User: A tryptophan sits among aromatic neighbours on the strands of my target, a bacterial DUF1579 domain-containing protein. How does my nanobody meet it?

Target: MITLLFTTSLVQASQTPACNTEQHRAFDFWLGNWQVFKADGSLAGSNRISLAQNGCVLTEQYRTPGGFNGQSLNMFDSNRGLWHQTWVDNSGSLLLLEGNIVDNDMLLSGAITTAEGEVQQQRIRWTPNQDGSIRQHWQAQMADGNWVTLFDGLYKKVADHNKEGN

Starting nanobody: QVQLVESGGGLVQAGGSLRLSCAASGLTISRYALGWFRQAPGKEREFVAAIDIDGRTDYADSVKGRFTISRDNSKNTQYLQMNSLKPEDTAVYYCAAGRGGGGGGRYAFLYWGQGTQVTVSS

Folding the sequences together gives this model.
Amino acid sequence: MITLLFTTSLVQASQTPACNTEQHRAFDFWLGNWQVFKADGSLAGSNRISLAQNGCVLTEQYRTPGGFNGQSLNMFDSNRGLWHQTWVDNSGSLLLLEGNIVDNDMLLSGAITTAEGEVQQQRIRWTPNQDGSIRQHWQAQMADGNWVTLFDGLYKKVADHNKEGN
Amino acid sequence: QVQLVESGGGLVQAGGSLRLSCAASGLTISRYALGWFRQAPGKEREFVAAIDIDGRTDYADSVKGRFTISRDNSKNTQYLQMNSLKPEDTAVYYCAAGRGGGGGGRYAFLYWGQGTQVTVSS
């Protein structure tokens, strides 16, 4: 009785990380599991920011106690030298933002066009603080050019309680 | 053409109540998150309250328990009931409509009213 053994070898290709430059890591201060607080100190929600696609993408999953949820994909587009965020949520919103680091902050901006063709500029600034918290400041530009704050939030890291033996 | 028009502002004594209304035309409010902001002289415009399309509400801490946002989709109108008013509530109040959800503060407010004055005397 002749038994033929077929072995399949998977050739594991050597991979050089495609997204390992300083520009690709510029938003890494946002990685983590966060509680997000409003300017008045009350809880706004929770946000989980994770690396994906071999470090080429930061994913965001934002949830609130009231059931509002949203997601974003964030990447450094090396061909244009810009960061991009696409935000989508369970109210059907789409927000497209682009920008870069300014004075150690991530500053992303974009335009929203209404069904009537009116254009409103919006911007979000993430400021990493020395204590590890992050300020998120979201503004809309009024027709007179002045900026109005839509959200001013503080991200605080969730303590890691995954200890063995409890 | 989208318009948001506030009404119901005025002068009231401390401890009193006012109800602000914001009538919309050129948009159907049932498809929008709705909100109120205020601006006191010399200060930046600040968030007061929001209600999303599913009825989830969000309030600034300074007004929680005193102010109530509501919507009446059949009248295409939102309201801000303001009770136990304080002199610190004196401001121009603006209504807004946009997209996004409550509780999280991720609102893309696109449409704004012209404002209505509320003055609370001591």

Advisor: That tryptophan, target Trp138, touches Arg106 and Ala108 in the binder's CDR3 loop, while the binder's framework rests against target Met142, Val148 and Leu150. Numbering is sequential along each chain, not by antibody convention. All structures and outcomes here are computed, with no measurements behind them.

User: Call the best design so far the reference. Is leucine in place of binder Arg99 expected to increase affinity?

Advisor: Yes, an increase is expected, and this becomes the reference. This CDR3 arginine grazes target Ser91 and Ser93; leucine grazes Ser93 and Ile112. The benefit may be indirect, since binder Leu27 and Tyr32 gain contacts with target Glu116.

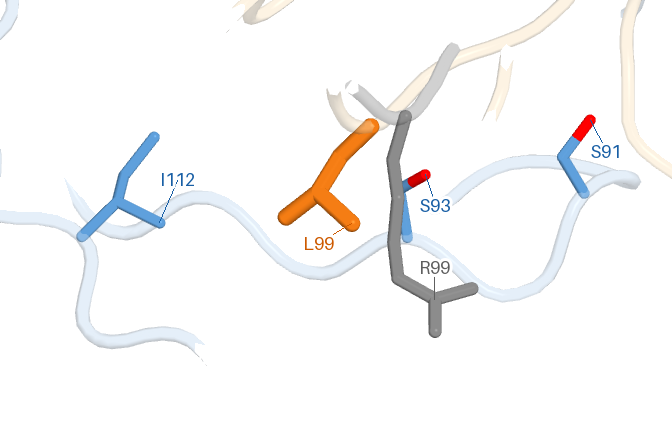
Leucine (orange) in place of Arg99 (gray), with target Ser91, Ser93 and Ile112 in blue. The close-ups each come from a single predicted structure, whose polar contacts are dashed; the text follows the consensus of the predictions, so the two can differ.

User: Is isoleucine in place of Arg106, with glutamate in place of Tyr107, favourable?

Advisor: It is predicted to be strongly unfavourable, with no reliable pose. Arg106 forms a salt bridge with target Glu60 and lies against Phe68, Trp87 and Trp138. Losing that, or bringing a negative charge near target Trp138 and Leu150, could be responsible.

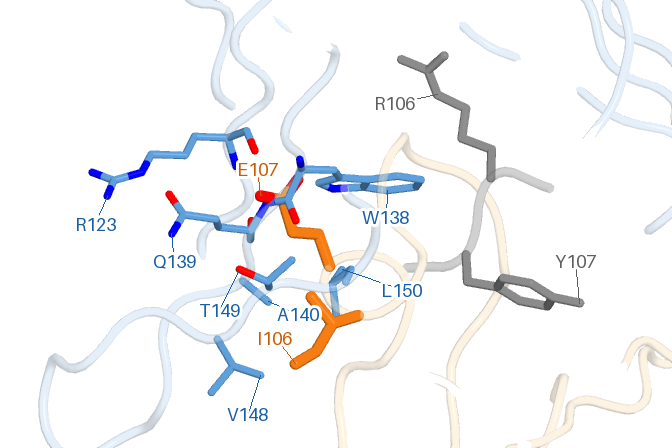
Ile106 and Glu107 overlaid on the earlier pose, near target Trp138 and Leu150.

User: Would histidine in place of Leu27, glutamine in place of Asp52, leucine in place of Asp54 and valine in place of Tyr107 outcompete the reference?

Advisor: No, this variant is predicted to lose badly. Leu27 in CDR1 rests on target Glu116, while the CDR2 aspartates and Tyr107 only brush the target. Without a credible new pose, the cause remains unclear.

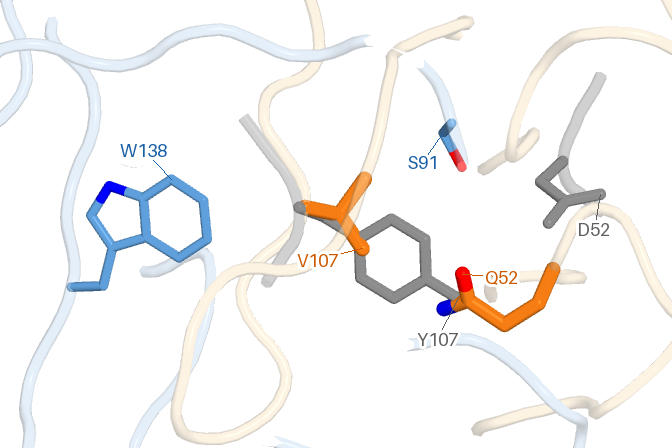
Val107 and Gln52, with target Ser91 and Trp138.

User: Should affinity rise with histidine in place of Leu27, valine in place of Arg106, tryptophan in place of Tyr107 and isoleucine in place of Phe109?

Advisor: No change is expected, so the reference stays. Val106 lacks the salt bridge but nestles against target Tyr62, Phe68, Trp87 and Trp138, suggesting the charge is dispensable. His27 and Trp107 keep their predecessors' contacts, and Ile109 adds backbone hydrogen bonds to target Gln120 and Gln122.

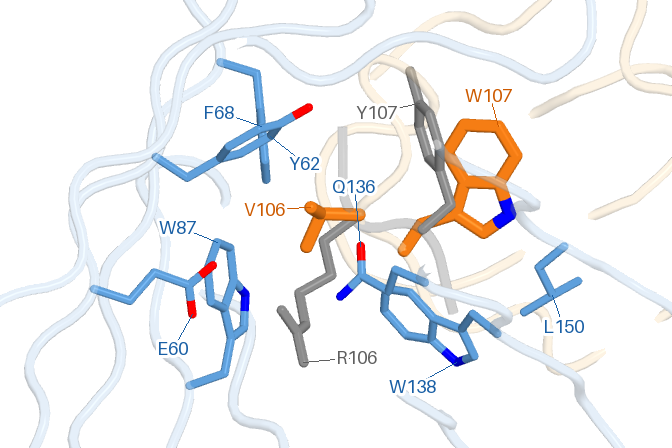
Val106 and Trp107, with target Glu60, Tyr62, Trp87 and Trp138.

User: Is phenylalanine in place of Leu110 favourable or unfavourable?

Advisor: Favourable, by prediction, and it is carried forward. The ring keeps this CDR3 position against target Ile112 and Thr114 but loses its contacts with Gln120, so the contacts do not explain the gain.

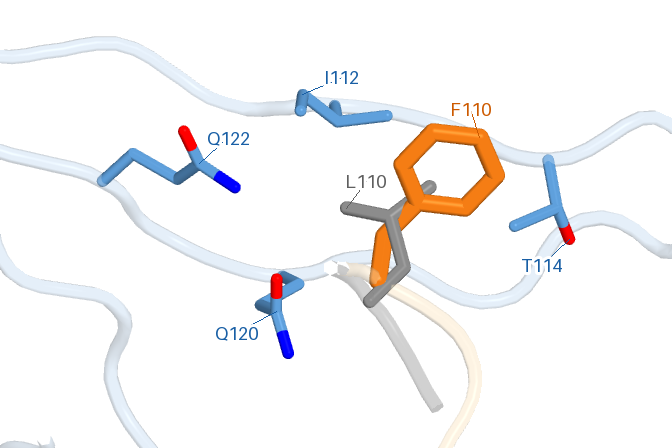
Phe110, with target Ile112, Thr114 and Gln120.

User: Would lysine in place of Leu99, with histidine in place of Arg106, beat the reference?

Advisor: Yes, it plausibly would in the prediction, and both are kept. Lys99 trades contact with target Ser93 for a hydrogen bond to the Ser91 backbone. His106 gives up the salt bridge, hydrogen-bonds to target Tyr62 and Gln136, and touches Tyr62, Trp138 and Phe151. A compact polar ring may suit this aromatic patch, though neither replacement can be credited alone.

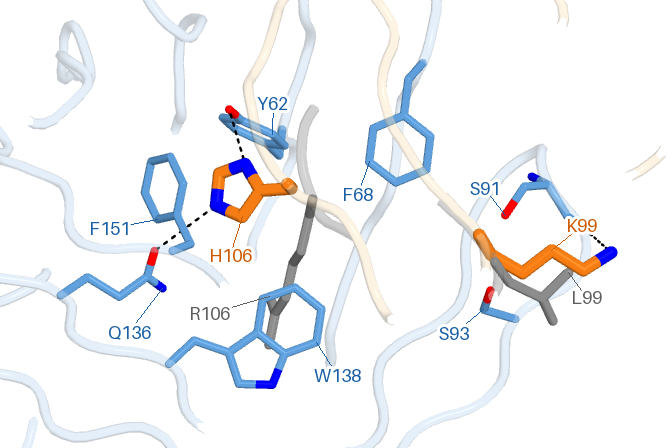
His106 and Lys99, with target Tyr62, Ser91, Gln136 and Trp138.

User: Is tighter binding expected from leucine in place of Gly100, phenylalanine in place of His106, leucine in place of Phe109 and threonine in place of Phe110?

Advisor: No, a large decrease is expected, and no dependable pose emerges. Phenylalanine cannot make the side-chain hydrogen bonds of His106, and leucine may restrict the loop at position 100, but these effects cannot be separated.

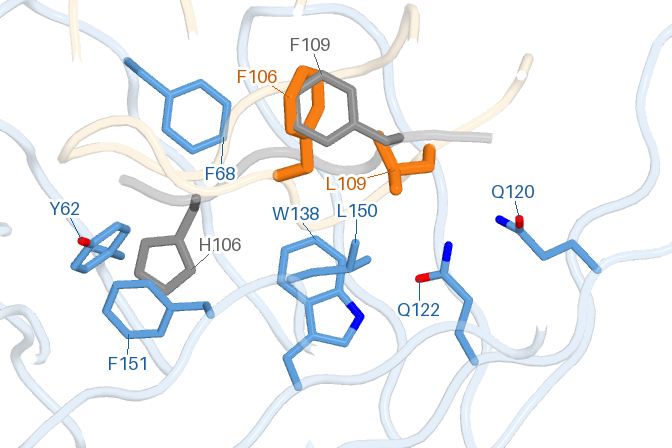
Phe106 and Leu109 overlaid on the earlier pose, near target Tyr62, Trp138 and Leu150.

User: Does glutamine in place of Gly104, with lysine in place of Tyr111, favour binding?

Advisor: It is predicted to be very unfavourable. Gln104 presses on target Ala44, which glycine only skims, and position 111 loses target Thr114. The binder shifts, losing backbone hydrogen bonds to target Lys38, Gly66 and Gln120, perhaps because glutamine needs more room.

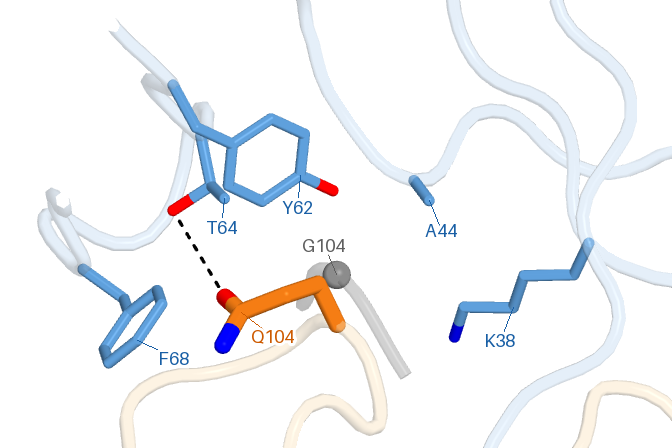
Gln104, with target Lys38, Ala44 and Tyr62.

User: Would lysine in place of Gly104 and methionine in place of Gly105 outcompete the reference?

Advisor: No, a heavy loss is predicted, with no trustworthy pose. Both glycines lie close to target Lys38 and Phe151. Two long side chains might crowd that space, and the new lysine might repel the target's.

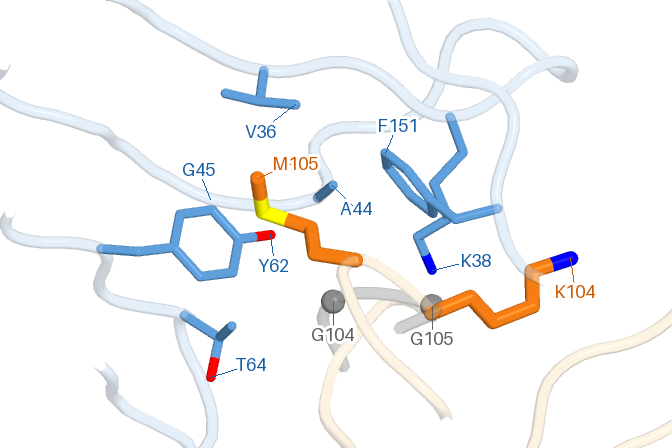
Lys104 and Met105 overlaid on the earlier pose, near target Lys38 and Phe151.

User: Should affinity improve with isoleucine in place of Asp54, valine in place of Gly103, tyrosine in place of Phe109 and phenylalanine in place of Tyr111?

Advisor: No, a steep drop is expected. The aromatic replacements preserve their contacts, and position 54 has little to lose. However, the pose moves, and Val103 lacks the glycine's backbone hydrogen bond to target Lys38, making it one suspect.

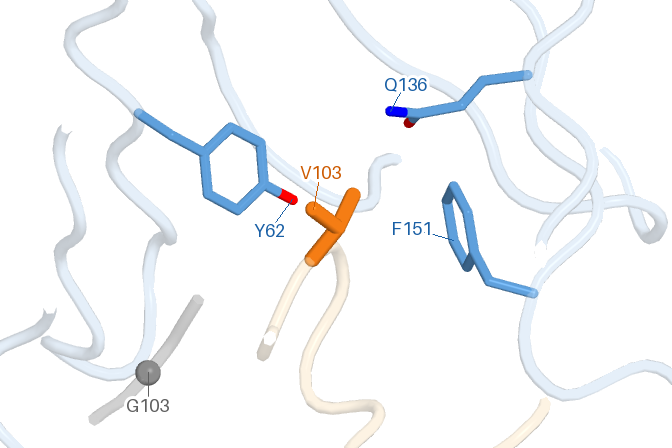
Val103 near target Tyr62, Gln136 and Phe151, with the old binder overlaid on the new pose.

User: Is alanine in place of Gly103 favourable by itself?

Advisor: It is strongly unfavourable in the prediction. With just one added methyl group, the binder shifts, losing the bond to target Lys38 and the one from binder Gly102 to target Thr64. Together with the valine variant, this suggests the loop needs glycine's small size or backbone freedom here.

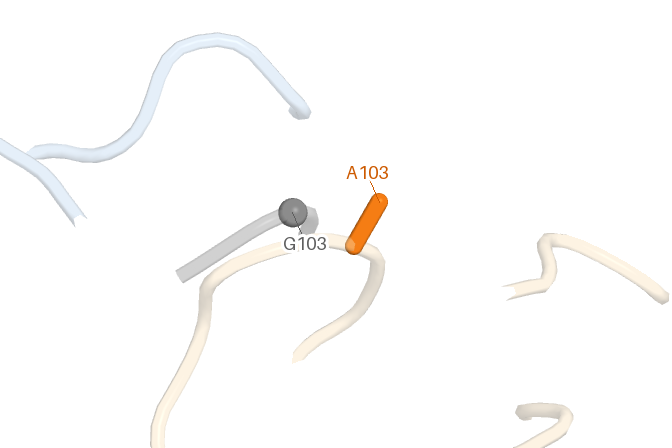
Alanine in place of Gly103, with no target residue close enough to draw.

User: Would leucine in place of both Ala108 and Phe110 beat the reference?

Advisor: Yes, it is predicted to win and becomes the reference. Ala108 reaches only target Trp138, whereas Leu108 also reaches Leu95 and Ile112. The restored Leu110 settles on target Ile112, while phenylalanine by now only brushes Thr114 and Gln120. The pair probably covers this hydrophobic surface more fully.

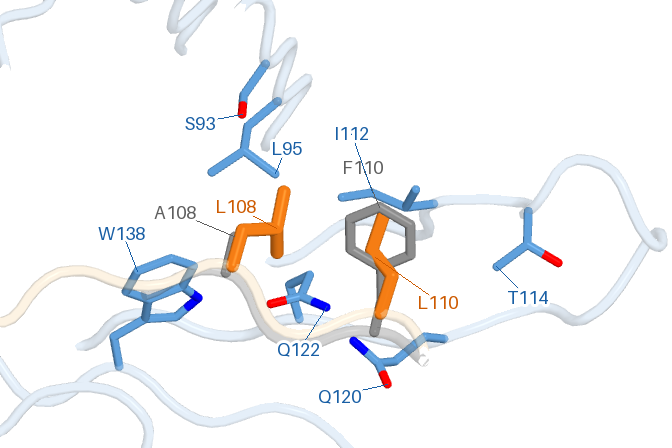
Leu108 and Leu110, with target Leu95, Ile112 and Trp138.

User: Is valine in place of Gly104, with arginine in place of Tyr111, expected to raise affinity?

Advisor: No change is expected, and neither is kept. Val104 fits against target Ala44 and Thr64; Arg111 retains target Thr114 and adds a salt bridge to Glu116. Binder Gly102 loses its backbone hydrogen bonds, possibly cancelling these gains.

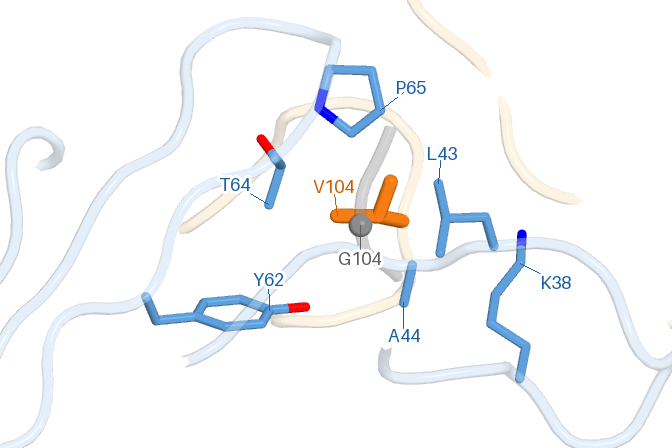
Val104, with target Ala44, Tyr62 and Thr64.

User: Is aspartate in place of Gly102, with isoleucine in place of Leu108, favourable?

Advisor: It is predicted to be unfavourable. Asp102 extends the glycine's contacts with target Thr64 and Gly66 to Gly67 and Phe68, but Ile108 loses target Leu95 and Ile112. Poorer hydrophobic coverage, or the cost of burying a charge, may outweigh the new hydrogen bonds.

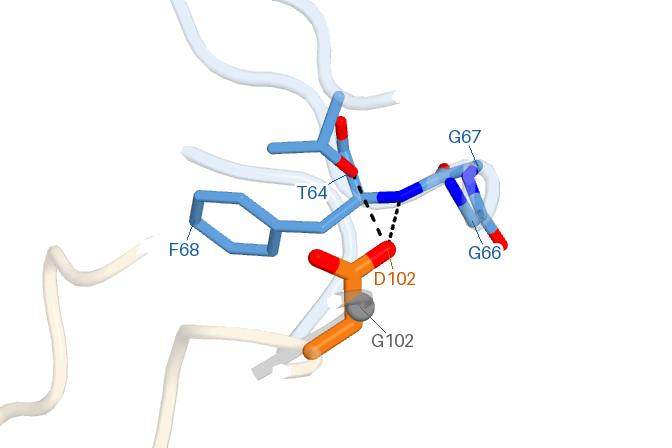
Asp102, with target Thr64, Gly66, Gly67 and Phe68.

User: Would tryptophan in place of Phe109 outcompete the reference?

Advisor: No, it is predicted to lose. It keeps the backbone hydrogen bond to target Gln120 and gains contact with Leu150, but binder Leu110 leaves target Ile112, and binder Trp112 loses its bond to target Gln120. The larger ring may displace its neighbours.

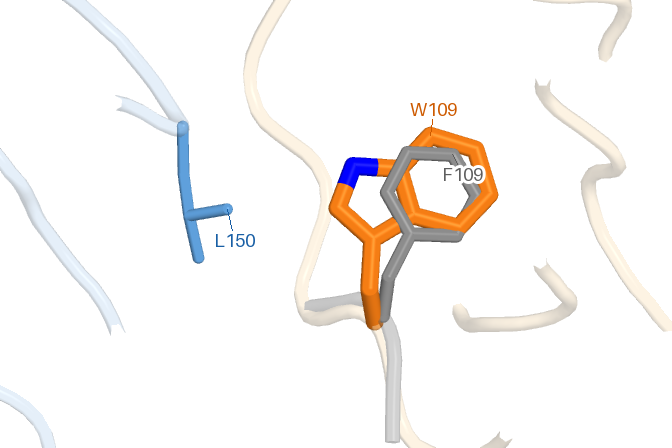
Trp109, with target Leu150.

User: Should affinity rise with valine in place of Gly101, aspartate in place of Gly104, valine in place of Leu108 and tryptophan in place of Phe109?

Advisor: No, a large fall is expected, without a convincing pose. Trp109 already fares worse alone; shortening Leu108 and stiffening the glycine stretch may add to the damage.

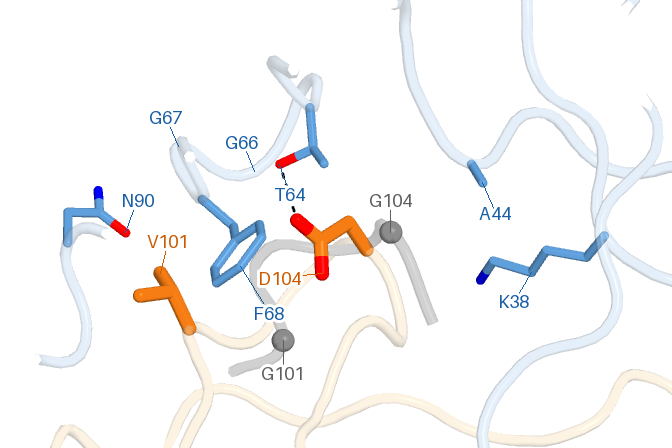
Asp104 and Val101, with target Lys38, Thr64 and Phe68.

User: Does serine in place of Gly102, with aspartate in place of Leu110, favour binding?

Advisor: It is predicted to be highly unfavourable, and the binder's placement becomes uncertain. Aspartate puts a charge where leucine covers hydrophobic target Ile112, while serine may disturb backbone bonding to target Thr64 and Gly66.

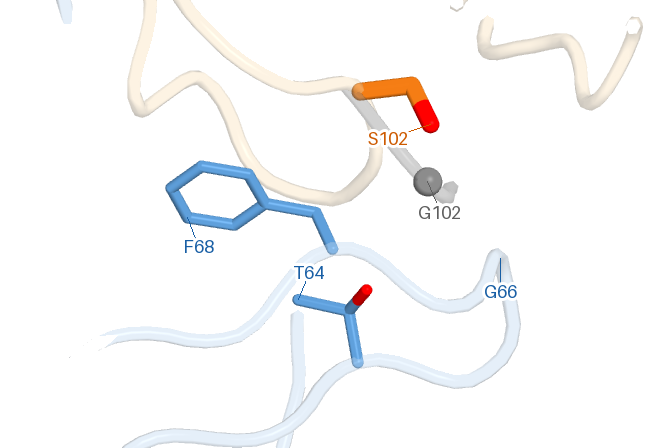
Ser102, with target Thr64, Gly66 and Phe68.

User: Would valine in place of Ile29, glycine in place of Asp54, isoleucine in place of Arg56 and glutamine in place of Gly105 beat the reference?

Advisor: Yes, it is predicted to win, and all four are kept. Where Gly105 only skims the surface, Gln105 hydrogen-bonds to the target Leu150 backbone and rests on Phe151. Binder positions 29 and 54 make no lasting contact, and position 56 loosens from target Gly66. His106 gains target Phe68 and Trp87 but loses its bond to Tyr62, and binder Gly102 loses its backbone bonds. Gln105 is a plausible contributor, though never tested alone.

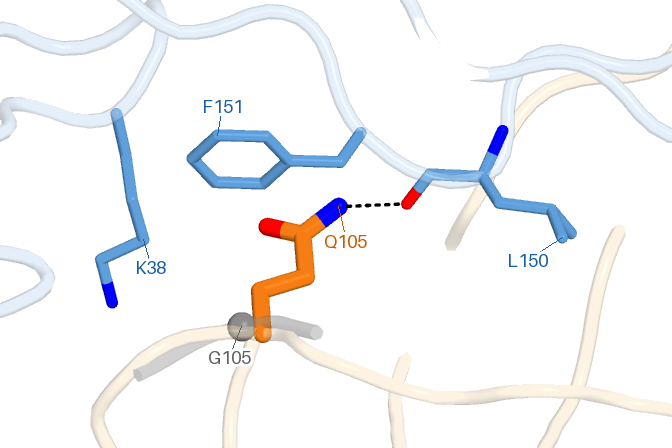
Gln105, with target Lys38, Leu150 and Phe151.

User: Which design is best overall?

Advisor: That last variant, predicted to bind far better than the start: QVQLVESGGGLVQAGGSLRLSCAASGLTVSRYALGWFRQAPGKEREFVAAIDIGGITDYADSVKGRFTISRDNSKNTQYLQMNSLKPEDTAVYYCAAGKGGGGGQHYLFLYWGQGTQVTVSS

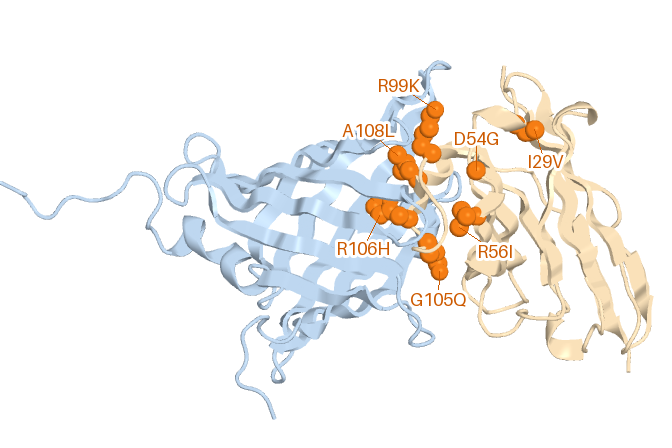
The final complex, with the target pale blue, the binder pale orange and side chains differing from the start as orange spheres.

User: What does this target want from a binder?

Advisor: The predictions favour a CDR3 that covers the hydrophobic surface around target Trp138, with compact histidine at binder position 106 and leucines at 108 and 110. Around these sit Lys99 against target Ser91, Gln105 bonding to the target Leu150 backbone, Phe109 with its backbone bound to target Gln120, and Tyr111 against target Thr114 and Glu116. The framework covers target Met142 and Val148, while binder Asp58 and Lys64 pair with target Lys38 and Asp40.

They also favour keeping Gly103, where even alanine is costly, and avoiding tryptophan at 109. Less certainly, since these replacements come in combinations, they disfavour long or charged side chains at 104, beta-branched ones at 108, and acidic ones at 102, 107 or 110.